Engineer: A lone tryptophan sits in a mostly helical site on our target, the EcoKI restriction-modification system protein HsdS from Streptococcus.

The target sequence is: MKKVKLGEVCDILSGYAFKSSQFNDKKIGLPLIRIRDVERGFSDTYFEGTYPEEYLIKNGDLLITMDGSFILKKWEGDLALLNQRVCKIKITDKSVDEGYISWLIPKFLKEIEDKTPFVTVKHLSVAKIKDISFVLPNKLEQKLISKKLNTISQIYDFRKIQSEKFNLLVKSRYFEEVVA

The starting 68-residue minibinder is: QDFLEEFIDKGLKKNSKPAMIDFVVYLLRNGIEPTPEIYEKAKEIILSKISDEEEKELVRKAFSILLN

The predicted pose of the binder on its target:
Amino acid sequence: MKKVKLGEVCDILSGYAFKSSQFNDKKIGLPLIRIRDVERGFSDTYFEGTYPEEYLIKNGDLLITMDGSFILKKWEGDLALLNQRVCKIKITDKSVDEGYISWLIPKFLKEIEDKTPFVTVKHLSVAKIKDISFVLPNKLEQKLISKKLNTISQIYDFRKIQSEKFNLLVKSRYFEEVVA
Amino acid sequence: QDFLEEFIDKGLKKNSKPAMIDFVVYLLRNGIEPTPEIYEKAKEIILSKISDEEEKELVRKAFSILLN
Repeated sequence: MKKVKLGEVCDILSGYAFKSSQFNDKKIGLPLIRIRDVERGFSDTYFEGTYPEEYLIKNGDLLITMDGSFILKKWEGDLALLNQRVCKIKITDKSVDEGYISWLIPKFLKEIEDKTPFVTVKHLSVAKIKDISFVLPNKLEQKLISKKLNTISQIYDFRKIQSEKFNLLVKSRYFEEVVA
Repeated sequence: QDFLEEFIDKGLKKNSKPAMIDFVVYLLRNGIEPTPEIYEKAKEIILSKISDEEEKELVRKAFSILLN
């Protein structure tokens, strides 16, 4: 099977150093996405001013936090701005399936995080992200693997919900529609 | 084989995700082709380390999905 590095099939853009003098808490301009904002999916800090367009974050963009804990998150919010210590990953090779690499990247990030000594601030470099190496089967095989892993994950998630919150109904759009 | 068993033991001690998903991702990260033979062997090892029958059933179902 073919092995590739993430840097060979993706562009990785580290965020921009936005001037703090142009920050506001009045929701003027675009929200500025810092490390703490990636996981929660929103920011109360906005930036008003000019910036290179490449630092826009759009719905569906893949983000990695580069200090402290290293997480991968697909951005599900509105238009936003990519700040320092967060990077954006763009797949540039059409033979790569997003779902496939989305299963692999978090495990690499966790491995790098676990190898960092406790007494130092954990930093993740673009070079280390580019060096993530993995098997790249054809795109149909990637989609099949991703689908199988999604199915397995959903089965485990459903069982956990049943055992931990048995009397609690799982929220769904059908449940909310029935109640309304 | 000892490496495979050690990896599975590490995964079983973690509380966040099933060791099966971590195992498949490990194979793909390390350039190891996930063959039916590897899946059957991993299934045997994982089931031998679990005592809860409901968890065993989930593992059997997961491997059925991987093998088909």

Analyst: Every structure here is computed, and every verdict on binding comes from a prediction, not a measurement.

Engineer: Binder E54 forms a salt bridge with target R159. Would the E54->K mutant be predicted to bind more weakly than the start, or more strongly?

Analyst: Probably neither, so the start remains the incumbent. K54 only grazes R159, which suggests the bridge contributes little.

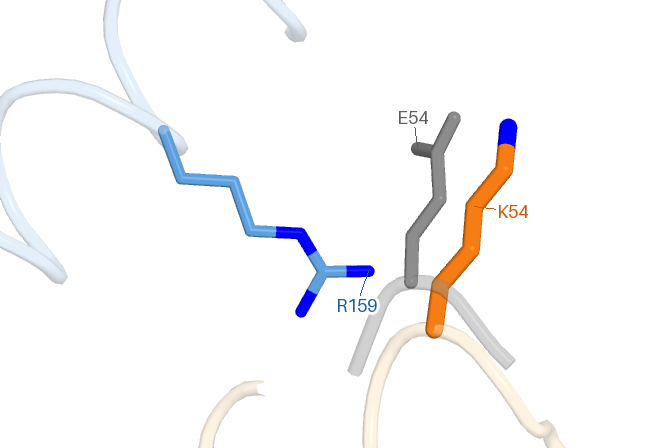
E54->K beside target R159, with the old side chain gray, the new one orange and target residues blue. The close-ups each come from a single predicted structure, whose polar contacts are dashed; the text goes by what most predictions agree on, which may be fewer bonds.

Engineer: Binder I21 rests against target W103, I152 and S153. Is predicted binding better with I21->M?

Analyst: No, about the same. Methionine meets the same residues, so either hydrophobic side chain seems to fit. I21 stays.

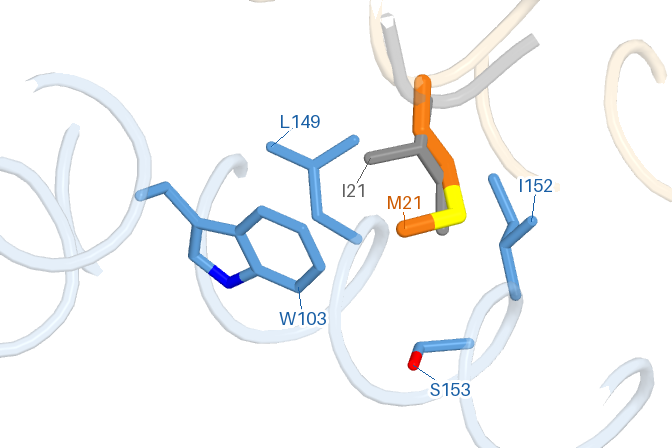
I21->M among target W103, L149, I152 and S153.

Engineer: Binder M20 has no steady target contact. What does M20->I do to predicted affinity?

Analyst: It raises it greatly, making this mutant the incumbent. I20 only brushes target Y156, but binder S16 gains a hydrogen bond to Y156, and binder K17 gains one to target S153. The benefit is probably indirect, through how helix 2 sits.

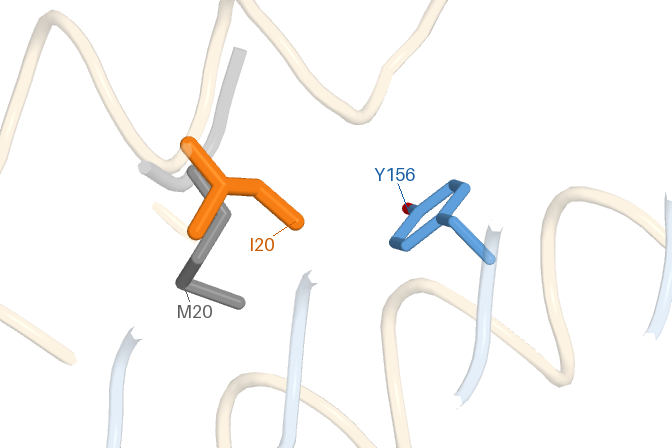
M20->I near target Y156.

Engineer: Binder V25 touches target L104 and K107. True or false: V25->L weakens predicted binding.

Analyst: False; it barely shifts, and the incumbent stands. Leucine trades target L104 for W103, while binder D22 loses its packing against K107. The gains and losses may cancel.

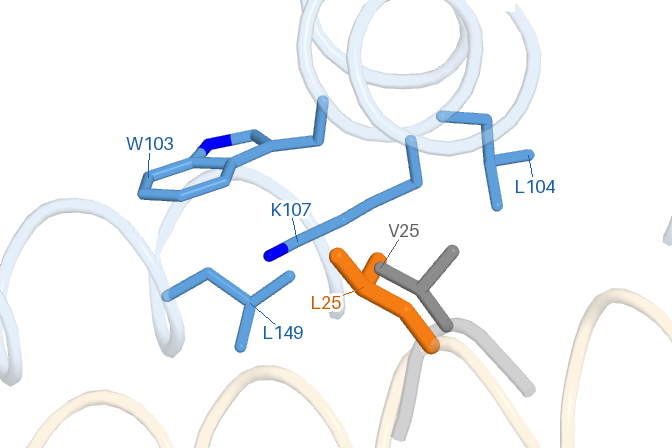
V25->L with target W103, L104, K107 and L149.

Engineer: Binder L58, in helix 4, lies against target Y156 and R159. Should we expect L58->F to bind more weakly than the incumbent, or more strongly?

Analyst: More weakly, most likely. The ring adds target I152 and I155, but binder S16 loses its hydrogen bond to Y156. The extra bulk may disturb the fit around that tyrosine.

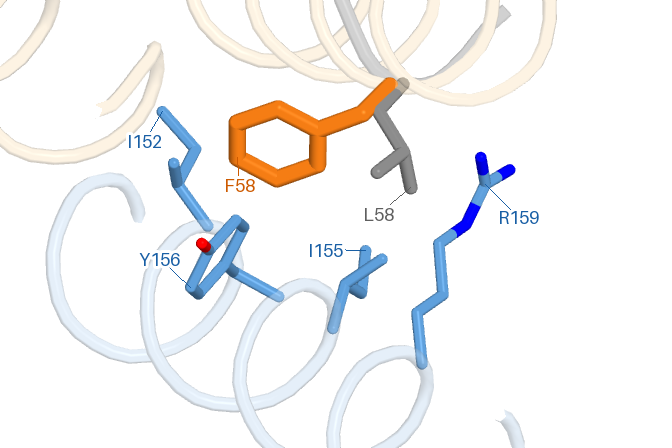
L58->F with target I152, I155, Y156 and R159.

Engineer: Binder K17 touches target S153 and Y156 and pairs with D157, while binder I65 meets target K148, T151 and I152. Is modelled binding better with K17->L/I65->V?

Analyst: No, about the same, and neither is kept. V65 retains those partners, and L17 lies against target I152, I155 and Y156. Hydrophobic packing may offset the polar bonds lost at binder positions 16 and 17.

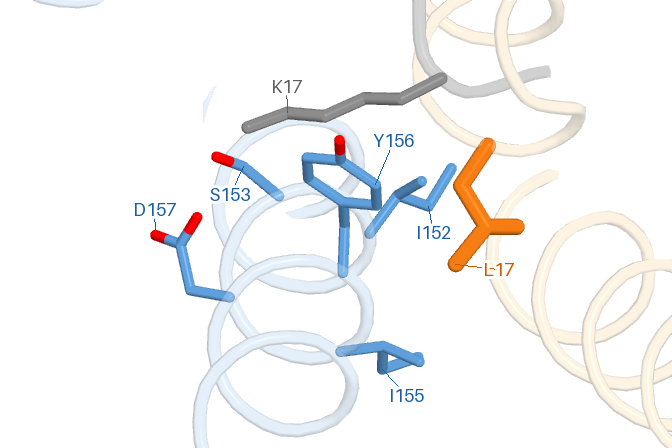
K17->L with target I152, S153, I155, Y156 and D157.

Engineer: Binder S16 hydrogen-bonds to target Y156, and binder V25 contacts target L104 and K107. What does S16->D/V25->A do to computed affinity?

Analyst: It lowers it. D16 has no steady partner, A25 keeps only K107, and binder K17 lets go of target S153 and Y156. Lost hydrogen bonds, thinner packing or both could be responsible.

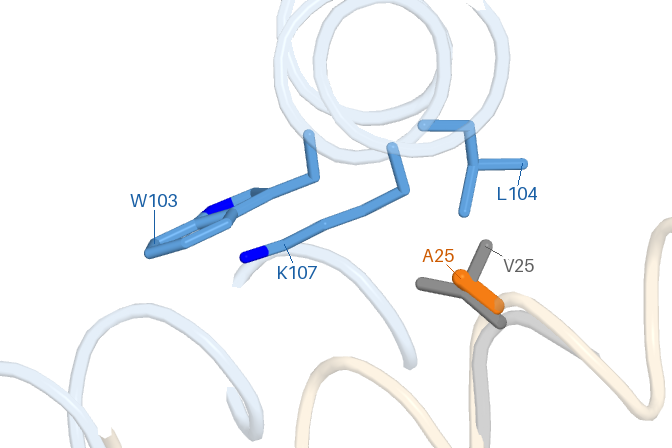
V25->A with target W103, L104 and K107.

Engineer: Binder R29 leans on target F108 and forms a salt bridge with E111; binder L58 meets target Y156 and R159. True or false: R29->E/L58->A weakens predicted binding.

Analyst: True, by a large margin. E29 puts a negative charge near E111, and A58 no longer reaches Y156. Repulsion and lost packing are both plausible causes, but their shares cannot be separated.

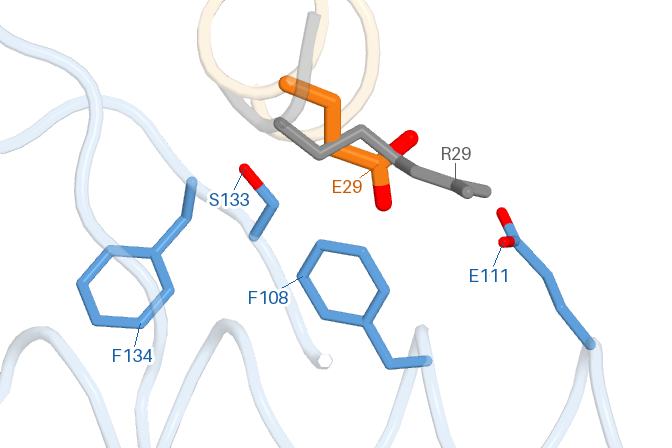
R29->E with target F108, E111, S133 and F134.

Engineer: Binder K17 engages target S153, Y156 and D157, and binder V24 touches target L149. Would K17->V/V24->F be predicted to bind more weakly, or more strongly?

Analyst: Far more weakly, most likely. The binder shifts, with V17 against target R159 and F24 against target I152, and binder D22 loses its salt bridge to target K107. The ring may be too big there, though neither mutation is isolated.

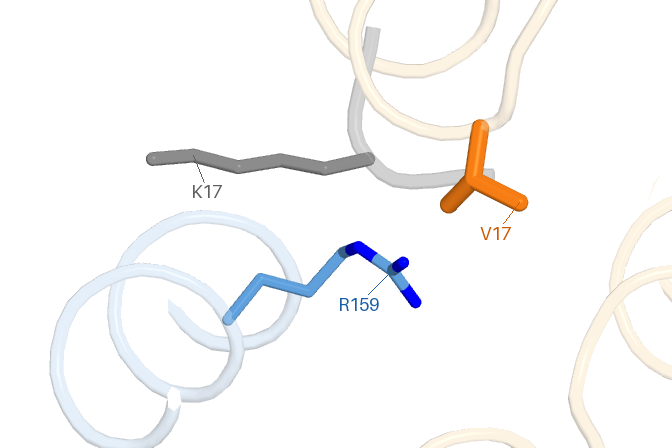
K17->V near target R159, with the old binder overlaid on the new pose.

Engineer: Binder E33, in a loop, grazes target M1, and binder K61 rests on target I155. Is predicted binding better with E33->Y/K61->F?

Analyst: No, far worse. Y33 reaches target M1, V135, P137 and I145, and F61 keeps I155. Binder S16 and K17 lose their hydrogen bonds, but K17->L/I65->V tolerates that loss, so the contacts don't fully explain the drop.

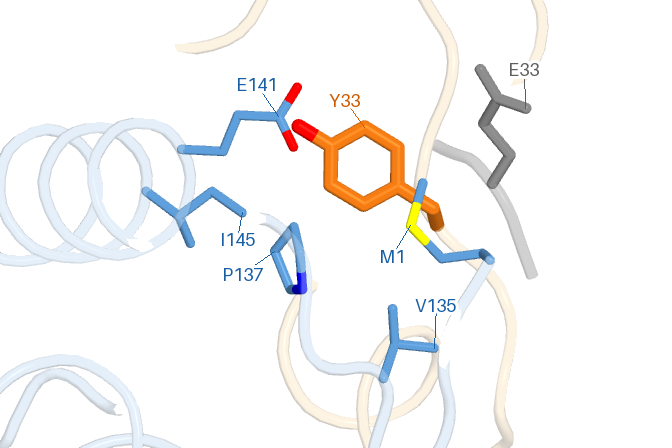
E33->Y with target M1, V135, P137, E141 and I145.

Engineer: Binder V25 meets target L104 and K107, and binder R29 meets target F108 and E111. What does V25->L/R29->T do to modelled affinity?

Analyst: Nothing meaningful, so the incumbent stays. In a shifted pose, L25 touches target W103 and K107, while T29 touches L104, K107 and F108. That packing may make up for the missing salt bridge.

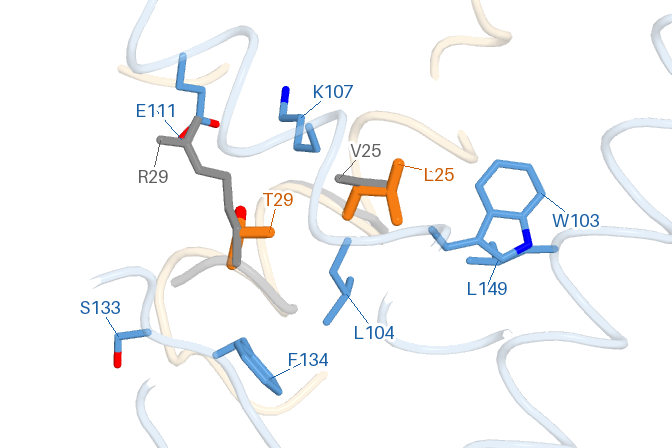
V25->L/R29->T with target W103, L104, K107 and E111, the old binder overlaid on the new pose.

Engineer: Binder Q1 has no steady target partner. Binder L28 nestles against target Y100, L104 and I145, with a backbone hydrogen bond to V135. True or false: Q1->M/L28->Y weakens predicted binding.

Analyst: False, it is predicted to bind more strongly, and both mutations enter the incumbent. Y28 contacts target Y100, P137, E141 and I145, and binder V24 also gains I145. Binder M1 makes no lasting contact, so the broad ring is the likelier contributor, though the pair leaves that unproven.

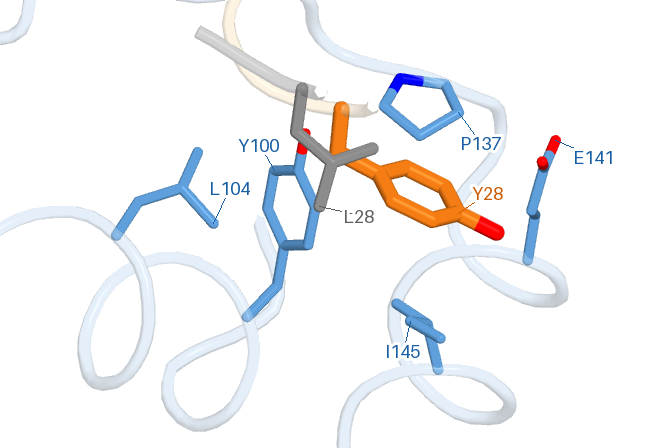
L28->Y with target Y100, L104, P137, E141 and I145.

Engineer: Binder F7, in helix 1, makes no steady target contact, and binder V25 still touches target L104 and K107. Should we expect weaker or stronger binding from F7->E/V25->L?

Analyst: Stronger, most likely, and this becomes the incumbent. E7 stays off the interface, while L25 spans target W103, L104, K107 and L149. V25->L alone changes little in the earlier background, so leucine may fit better alongside binder Y28, or E7 may help indirectly.

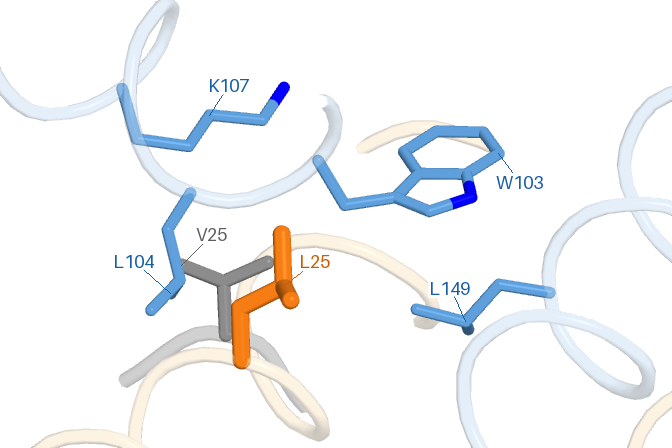
V25->L among target W103, L104, K107 and L149.

Engineer: The binder's terminal N68 just brushes target K148. Is computed binding better with N68->Y?

Analyst: No, about the same, so N68 stays. Tyrosine also only skims K148, and apparently finds little surface to cover.

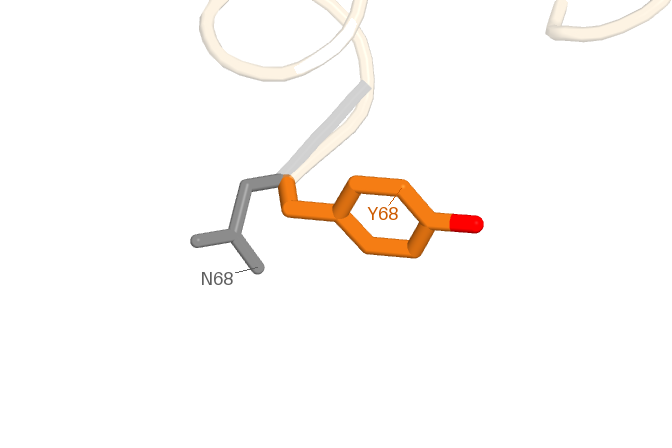
N68->Y, with no target residue close enough to be drawn.

Engineer: Binder L25 spans target W103, L104, K107 and L149. Binder L66 touches target I152, and its backbone hydrogen-bonds to K148. What does L25->V/L66->W do to predicted affinity?

Analyst: It lowers it sharply. The pose moves, V25 keeps only L104 and K107, and W66 leaves I152 for target I145, K148 and L149 while retaining the backbone bond. Tryptophan's bulk may displace the binder, and the smaller valine may add to the loss.

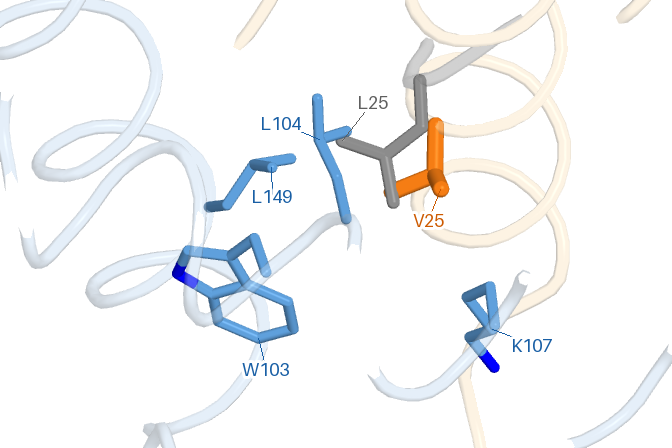
L25->V with target W103, L104, K107 and L149.

Engineer: Which design ranks best overall?

Analyst: The one carrying Q1->M/F7->E/M20->I/V25->L/L28->Y. It is predicted to bind far better than the start, with a confidently modelled interface.

Its sequence is: MDFLEEEIDKGLKKNSKPAIIDFVLYLYRNGIEPTPEIYEKAKEIILSKISDEEEKELVRKAFSILLN

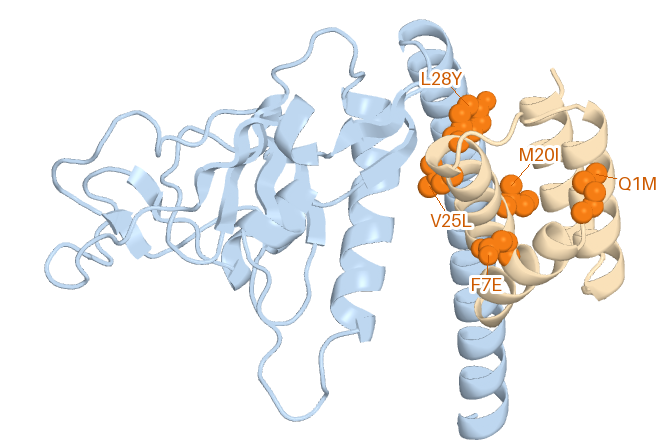
The final complex, with the target pale blue, the binder pale orange and side chains that differ from the start as orange spheres.

Engineer: So what does this target want from a binder?

Analyst: The predictions favor hydrophobic packing from two helices. On binder helix 2, I21, V24 and L25 cover target W103, L104, I145 and L149, with the aromatic Y28 against target Y100. Isoleucine at binder position 20 gives the clearest single gain, despite hardly touching the target. On helix 4, the aliphatic L58, A62, I65 and L66 follow the target helix around I152 and Y156.

Polar contacts frame that core: binder S16 to target Y156, binder K17 to target S153 and D157, binder D22 to target K107, and binder R29 to target E111. Some appear replaceable when new packing compensates.

The predictions disfavor phenylalanine at binder position 58. Paired mutants also argue, less certainly, against aromatics at 24, 33, 61 and 66, alanine at 25 and 58, valine at 17, and acids at 16 and 29. Added contacts alone do not ensure better predicted binding, so the favored side chains are those that fit without unsettling the rest of the interface.